Side-chain substitutions in a minibinder for a DUF3828 protein

The target was a DUF3828 domain-containing protein from Flavobacteriales. Its site consisted mostly of loops, with a few helical residues alongside.

Target sequence: MKTIILLLLGLTVLSCKTTDSKSEPSKKETIQTFEPNYQVAIQFINDYLAYSNDFKSEVGLIEWVNKRTDVTVGFKAELKRIIDEAEKNDPELGLGFDPVLDAQDNPSKFEIDNTDSEYLIVKGVKWADFKLTLKLKFEENNWLINGSGIINVPEIKRIKR

Starting binder, 91 residues: MSRDRILSRFVLKIILKKIKKALKKVKKEIDKGDMTDEEVNRVIVEHMEKAYEEILKEFGLSPEEGEIIAFMAKKEQEKFRKEWKEKKAKQ

The predicted pose of the binder on its target:
Amino acid sequence: MKTIILLLLGLTVLSCKTTDSKSEPSKKETIQTFEPNYQVAIQFINDYLAYSNDFKSEVGLIEWVNKRTDVTVGFKAELKRIIDEAEKNDPELGLGFDPVLDAQDNPSKFEIDNTDSEYLIVKGVKWADFKLTLKLKFEENNWLINGSGIINVPEIKRIKR
Amino acid sequence: MSRDRILSRFVLKIILKKIKKALKKVKKEIDKGDMTDEEVNRVIVEHMEKAYEEILKEFGLSPEEGEIIAFMAKKEQEKFRKEWKEKKAKQ
Repeated sequence: MKTIILLLLGLTVLSCKTTDSKSEPSKKETIQTFEPNYQVAIQFINDYLAYSNDFKSEVGLIEWVNKRTDVTVGFKAELKRIIDEAEKNDPELGLGFDPVLDAQDNPSKFEIDNTDSEYLIVKGVKWADFKLTLKLKFEENNWLINGSGIINVPEIKRIKR
Repeated sequence: MSRDRILSRFVLKIILKKIKKALKKVKKEIDKGDMTDEEVNRVIVEHMEKAYEEILKEFGLSPEEGEIIAFMAKKEQEKFRKEWKEKKAKQ
């Protein structure tokens, strides 16, 4: 009976396991916080294509983007600035290309081509030569779209057409 | 396998402007003279066919990709012909 109580010294072994567990989770959490959630970007741009290719939609580009919860305030503001400036310069037509796609045409669907930190390059599923740069930003514990096409994407990062 | 090229709504606005410009040229031409309805129709067809071909070339479009443009051109021509008939009836 007294010998069985002494075998409960196994509580010392449990203390060692706790120490090892703490160091591993901290390391993994640090790695995960540096990797952008590129799936947010793929979902966003394919949702945009579905909207943009619906020629019967009466929802304007600014209105559609403003309803999104996966884009930054900076994205919304820069899009509005680009559209407003284009309408000032040509009141009849406004902008002559899609600023989100940086193009006058597009595929029906995108897939991931390449990733580099906050940047994602997508390509057309049935049009692999059609590429587009998106930019992600970590904001309030979420990965959001901060740039696409000519919106908040530095010119050197944009696809040359 | 064919690529899935879709014209943006931004380009379709430009194309509509080009179609309307072509009809403005038609209006200037038919306003100069005392033309028969047959002569007016010939002028419309000639300018619209020229505009359609120039648009396909400018945007690198196949005839299949150009079907939406042909539809847009048809709609604008119908509007133009109605306006012309109304103007002629007032004279």

The binder's N-terminal loop ran along target Q104 to S108 and reached W127, while its first helix lay against target Y51 to F55 and E92 to P99. All structures and effects on binding came from computer prediction, not measurement. Each step modified the baseline, the best design up to that point.

The first step changed D to S at position 4 and F to Y at position 10. Binder D4 had hydrogen-bonded to target S108 and lain against P107, while F10 sat among target L61, L95, F97, D98 and P99. The pair was predicted to hurt binding. Y10 kept the same neighbours, but S4 lost the hydrogen bonds, a plausible though unisolated cause.

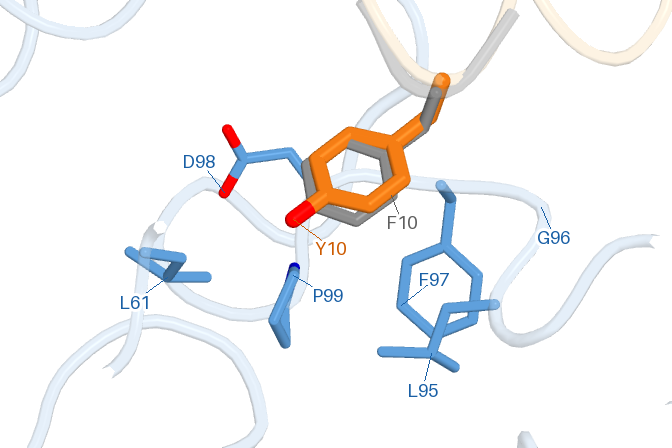
F to Y at position 10 beside target L61, L95, F97 and P99, with the old side chain gray, the new one orange and target residues blue. Each close-up shows one of several predicted models, with close polar atoms joined by dashes; the text follows the consensus of the predictions, so the two can differ.

Next came R to I at position 9 and F to E at position 59. Binder R9, in the first helix, had hydrogen-bonded to the backbone of target Y51 and D54 and rested on Y51 and F55; loop residue F59 had no lasting contact. These substitutions strongly disfavored binding in the model. I9 only grazed target S52, and E59 found no partner. Isoleucine's side chain cannot donate hydrogen bonds, which probably mattered, although E59 may have contributed.

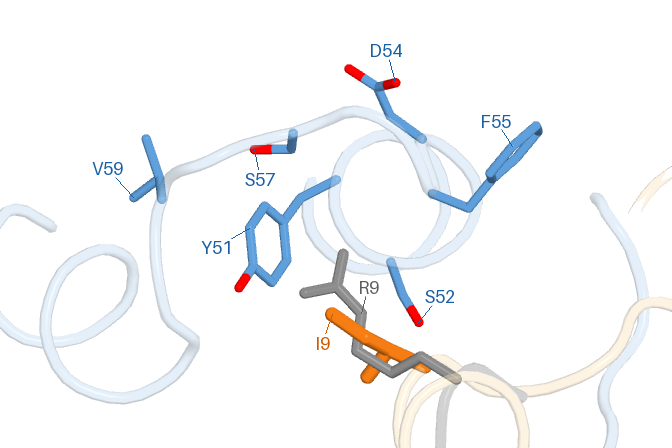
R to I at position 9, with target Y51, S52, D54 and F55.

The following step made R to Y at position 5 and L to M at position 7. Binder R5 had formed a salt bridge with target D105 and lain against W127, whereas L7 only skimmed the target. Predicted binding suffered badly. The binder could not be placed reliably, so losing the salt bridge was only a suspected cause.

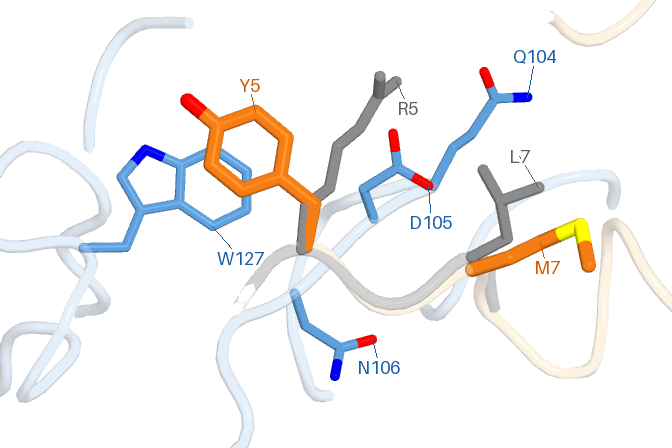
R to Y at position 5 and L to M at position 7, near target Q104, D105 and W127.

Then came I to D at position 6 and L to F at position 12. Binder I6 had nestled against target N53, F55 and S108, pairing its backbone with N106, and L12 had touched F55. The variant's predicted affinity came out far behind the baseline. D6 kept the backbone pairing and hydrogen-bonded to N53 but left F55 and S108, and binder R3 lost target W127. F12 still met F55. A carboxylate may have been a poor replacement for nonpolar packing.

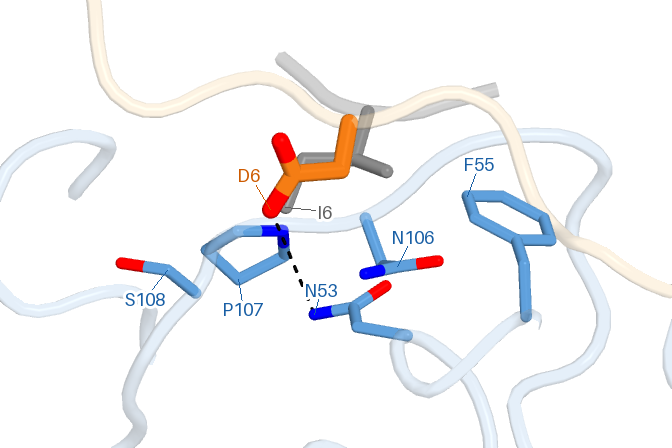
I to D at position 6, among target N53, F55, N106 and S108.

D to S at position 4 returned, now with F to L at position 10, again altering the contacts with target S108 and the patch around F97. The prediction was much worse binding, and no dependable pose emerged. Since both variants shared S4, leucine appeared less suitable than tyrosine in that background.

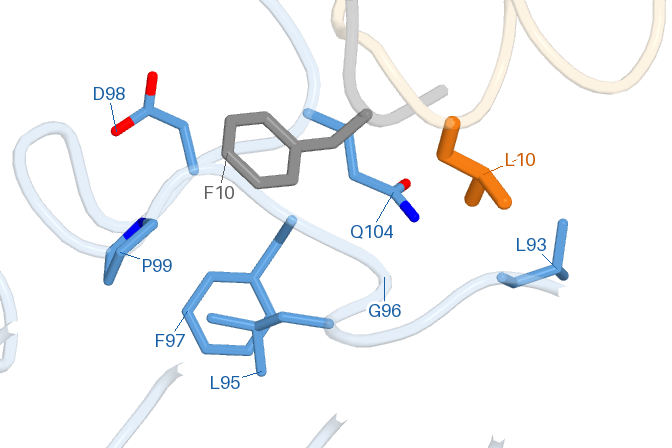
F to L at position 10, with target L95, F97, D98 and P99.

F to Q at position 10 was then made alone, replacing the ring that spanned target L61 to P99. This sequence was predicted to bind about as tightly as the baseline. Q10 lay along target L95 to D98, without reaching L61 or P99. A ring was evidently dispensable, which cast suspicion on S4 in the earlier pairs, though the contacts did not explain leucine's result.

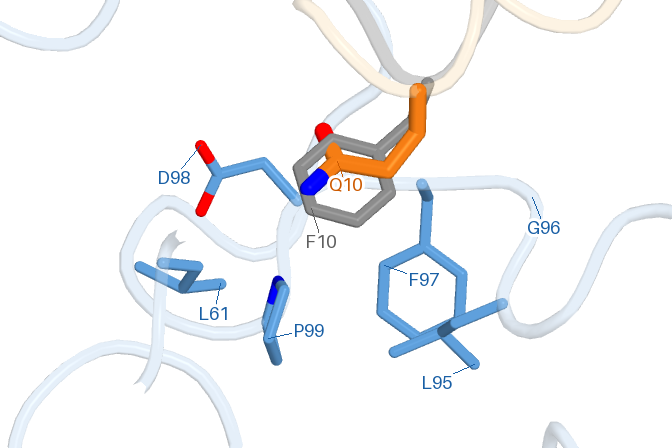
F to Q at position 10, with target L61 and L95 to P99.

The next step changed V to S at position 11 and K to R at position 17, both in the first helix. Binder V11 had leaned on target Q104, and K17 had touched L93 and formed a salt bridge with E92. The pair was predicted to help binding and entered the baseline. S11 hydrogen-bonded to the Q104 backbone, while R17 stayed on L93 and paired with target D90. A small hydroxyl plausibly suited exposed backbone, and arginine's reach an acidic loop, but their contributions could not be separated.

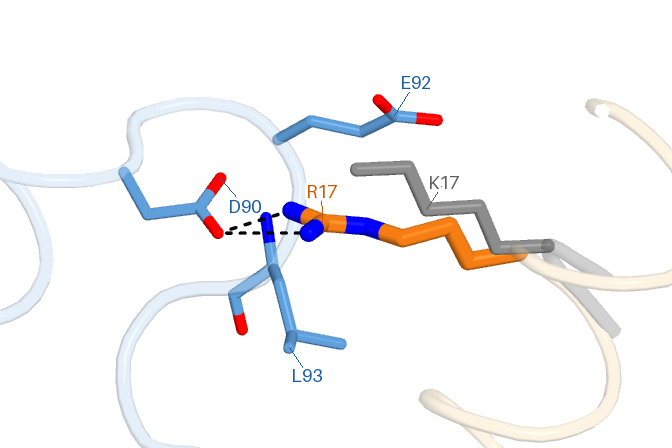
K to R at position 17, with target D90, E92 and L93.

I to Y at position 14 replaced a helix residue resting on target L93 and G96. Its influence on computed binding was about neutral, and it was not retained. Y14 also reached target L95, and binder R9 gained contacts, but I6 and S8 lost some, so the changes may have cancelled.

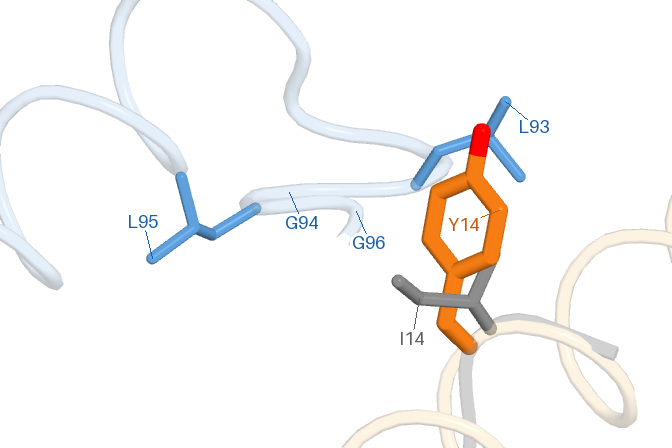
I to Y at position 14 beside target L93 to G96, with the old binder overlaid on the new pose.

F to Y at position 59 altered a binder loop residue that now brushed target Q104. It seemed not to matter for predicted binding. Y59 made no persistent contact, so the added hydroxyl apparently had nothing to engage.

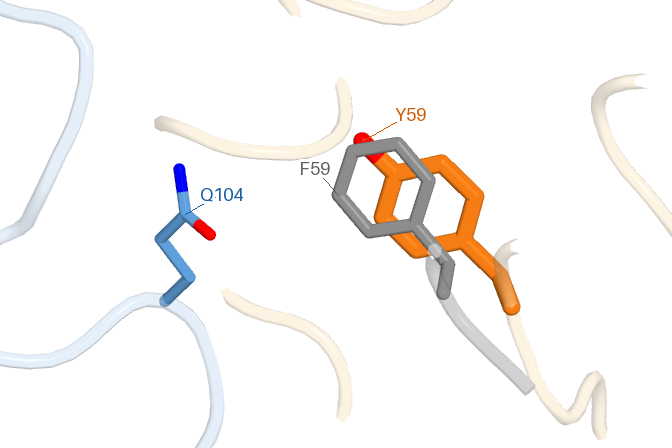
F to Y at position 59, with target Q104.

R to N at position 3 shortened a side chain that had lain against target W127. Predicted affinity came out about even with the baseline. N3 no longer held on to the target, suggesting that this contact contributed little.

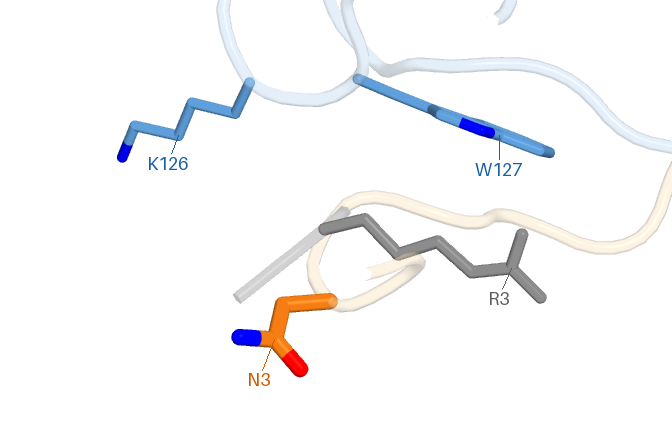
R to N at position 3, with target K126 and W127.

R to K at position 9 came next. In this baseline, binder R9 had hydrogen-bonded to the backbone of target Y51, S52 and D54 and rested on F55. The prediction was better binding, and K9 was carried forward. Lysine lay against Y51 and S52 and hydrogen-bonded to S52 and the backbone of D54 and S57. Its compact ammonium group probably fitted these backbone oxygens better than the broad guanidinium had. Elsewhere, binder F10 regained target L61 and R17 paired with target E87, although S8 and K13 gave up contacts.

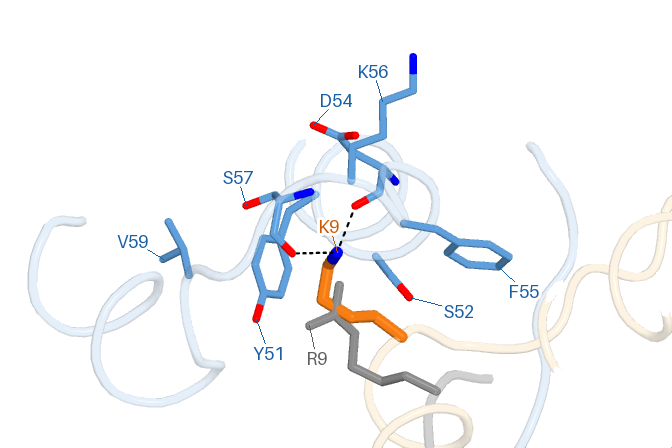
R to K at position 9, with target Y51, S52, D54, F55 and S57.

The following step made E to Q at position 58 and L to R at position 61. Binder E58, in the second helix, had hydrogen-bonded to target Q104, while the binder's own L61 had no regular partner. This sequence was predicted to bind more loosely. Q58 and R61 merely grazed target Q104 and D105, respectively, and binder R5 and K9 lost some contacts. Glutamate may have been the better hydrogen-bond acceptor, but R61 could also have been responsible.

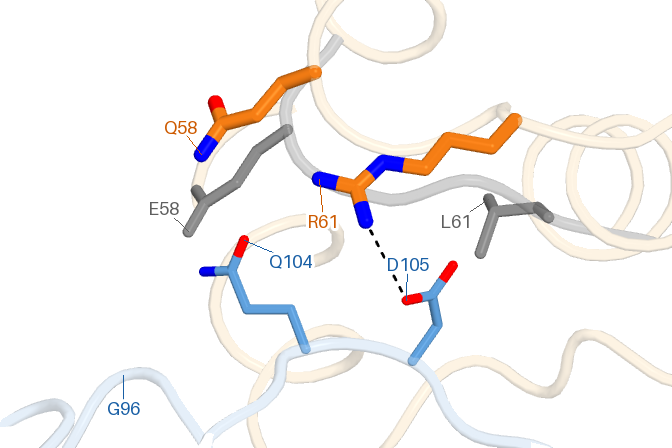
E to Q at position 58 and L to R at position 61, with target Q104 and D105.

K to L at position 13 was combined with I to Y at position 14. Binder K13 had only skimmed target E87, and I14 had sat on G96. The pair left predicted binding essentially unchanged. L13 had no stable contact, while Y14 covered target L93, L95 and G96. Once again, the extra coverage brought no evident benefit.

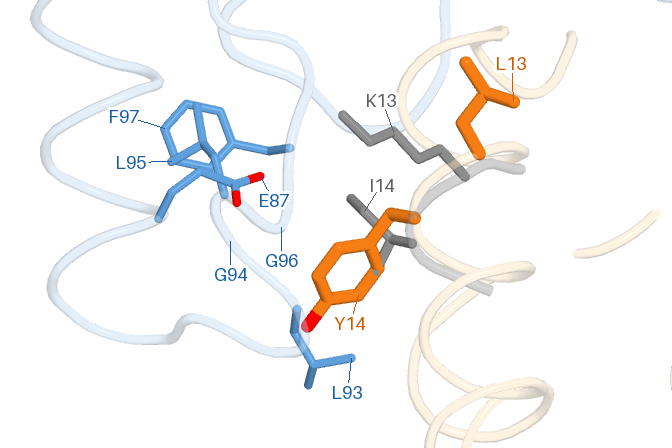
K to L at position 13 and I to Y at position 14, with target E87 and L93 to F97.

Then came I to Q at position 6 and S to N at position 8. Binder I6 had touched target N53 and S108, and the two residues had paired their backbones with target N106 and Q104, respectively. These substitutions disfavored binding in the model. Both pairings survived, and N8 added hydrogen bonds to target A103, Q104 and N106, but Q6 lost its packing and binder K9 lost part of its network. Those losses presumably outweighed the new bonds.

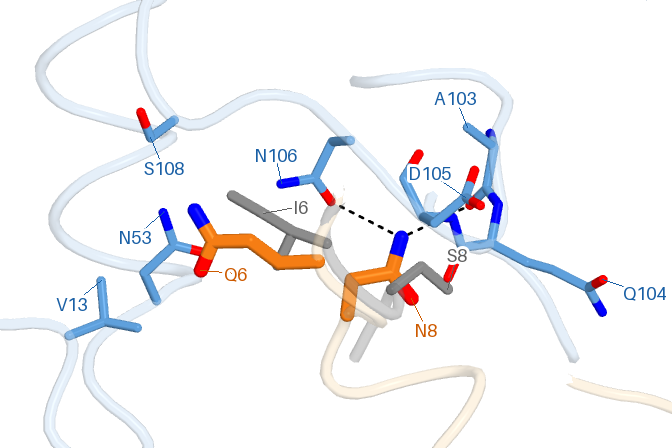
I to Q at position 6 and S to N at position 8 near target N53, Q104, N106 and S108, with the old binder overlaid on the new pose.

K to L at position 9 was paired with K to M at position 18. Binder K9 had engaged target Y51, S52, D54 and S57, whereas K18 only brushed L93. Predicted binding fell sharply. L9 scarcely reached S52, M18 made no lasting contact, and the pose shifted. As with isoleucine, losing the side-chain donor at position 9 was the likeliest reason, though it was not isolated.

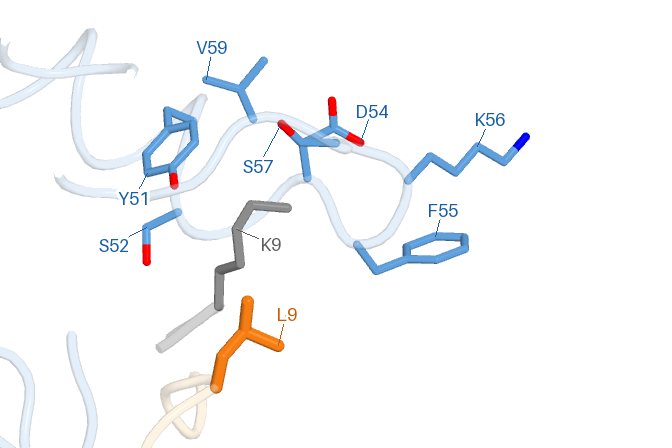
K to L at position 9, with target Y51, S52, D54 and S57.

Another step made S to Y at position 8 and K to F at position 18. Binder S8 had paired its backbone with target Q104, and K18 had lain at the edge of L93. Predicted affinity came out far behind the baseline. No trustworthy pose was found; crowding by tyrosine at position 8 was possible but unproven.

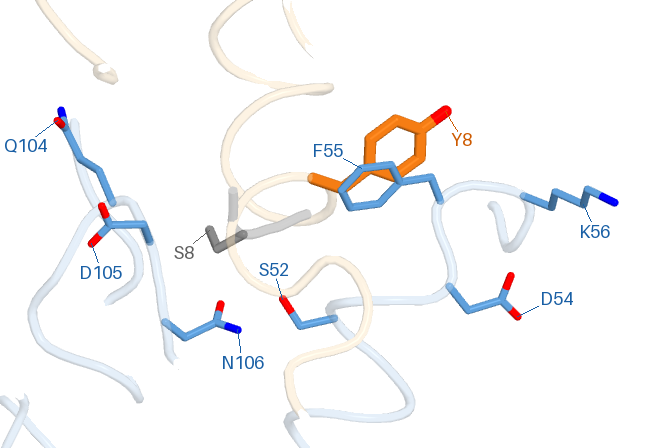
S to Y at position 8 near target F55 and Q104 to N106, with the variant overlaid on the earlier pose.

The best design carried R to K at position 9, V to S at position 11 and K to R at position 17. It was predicted to bind far better than the start, with a confidently modelled interface.

Final sequence: MSRDRILSKFSLKIILRKIKKALKKVKKEIDKGDMTDEEVNRVIVEHMEKAYEEILKEFGLSPEEGEIIAFMAKKEQEKFRKEWKEKKAKQ

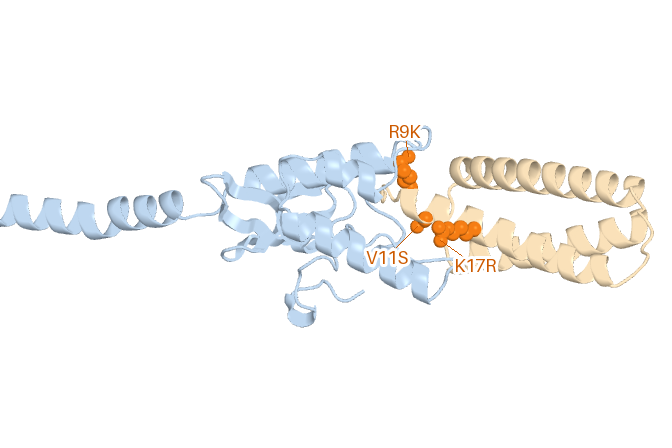
The final complex, with the target pale blue, the binder pale orange and side chains that differ from the start as orange spheres.

For this target, the predictions favored a positively charged donor at binder position 9, lysine above arginine, facing the backbone from target S52 to S57. They favored S11 and R17 together, a small hydroxyl for the target's Q104 backbone and a long cation for the acidic residues near L93. On the evidence of paired substitutions, they also favored keeping binder D4 for target S108, R5 for D105, nonpolar I6 against N53 and S108, a small S8 beside Q104, and E58 accepting a hydrogen bond from Q104.

Binder position 10 accepted phenylalanine or glutamine against target L95 to D98, and positions 3, 13, 14 and 59 tolerated some variation without predicted gain. The choices to avoid, each seen only alongside another substitution, were aliphatic residues at 9, polar ones at 6, tyrosine at 5 or 8, serine at 4 and leucine at 10.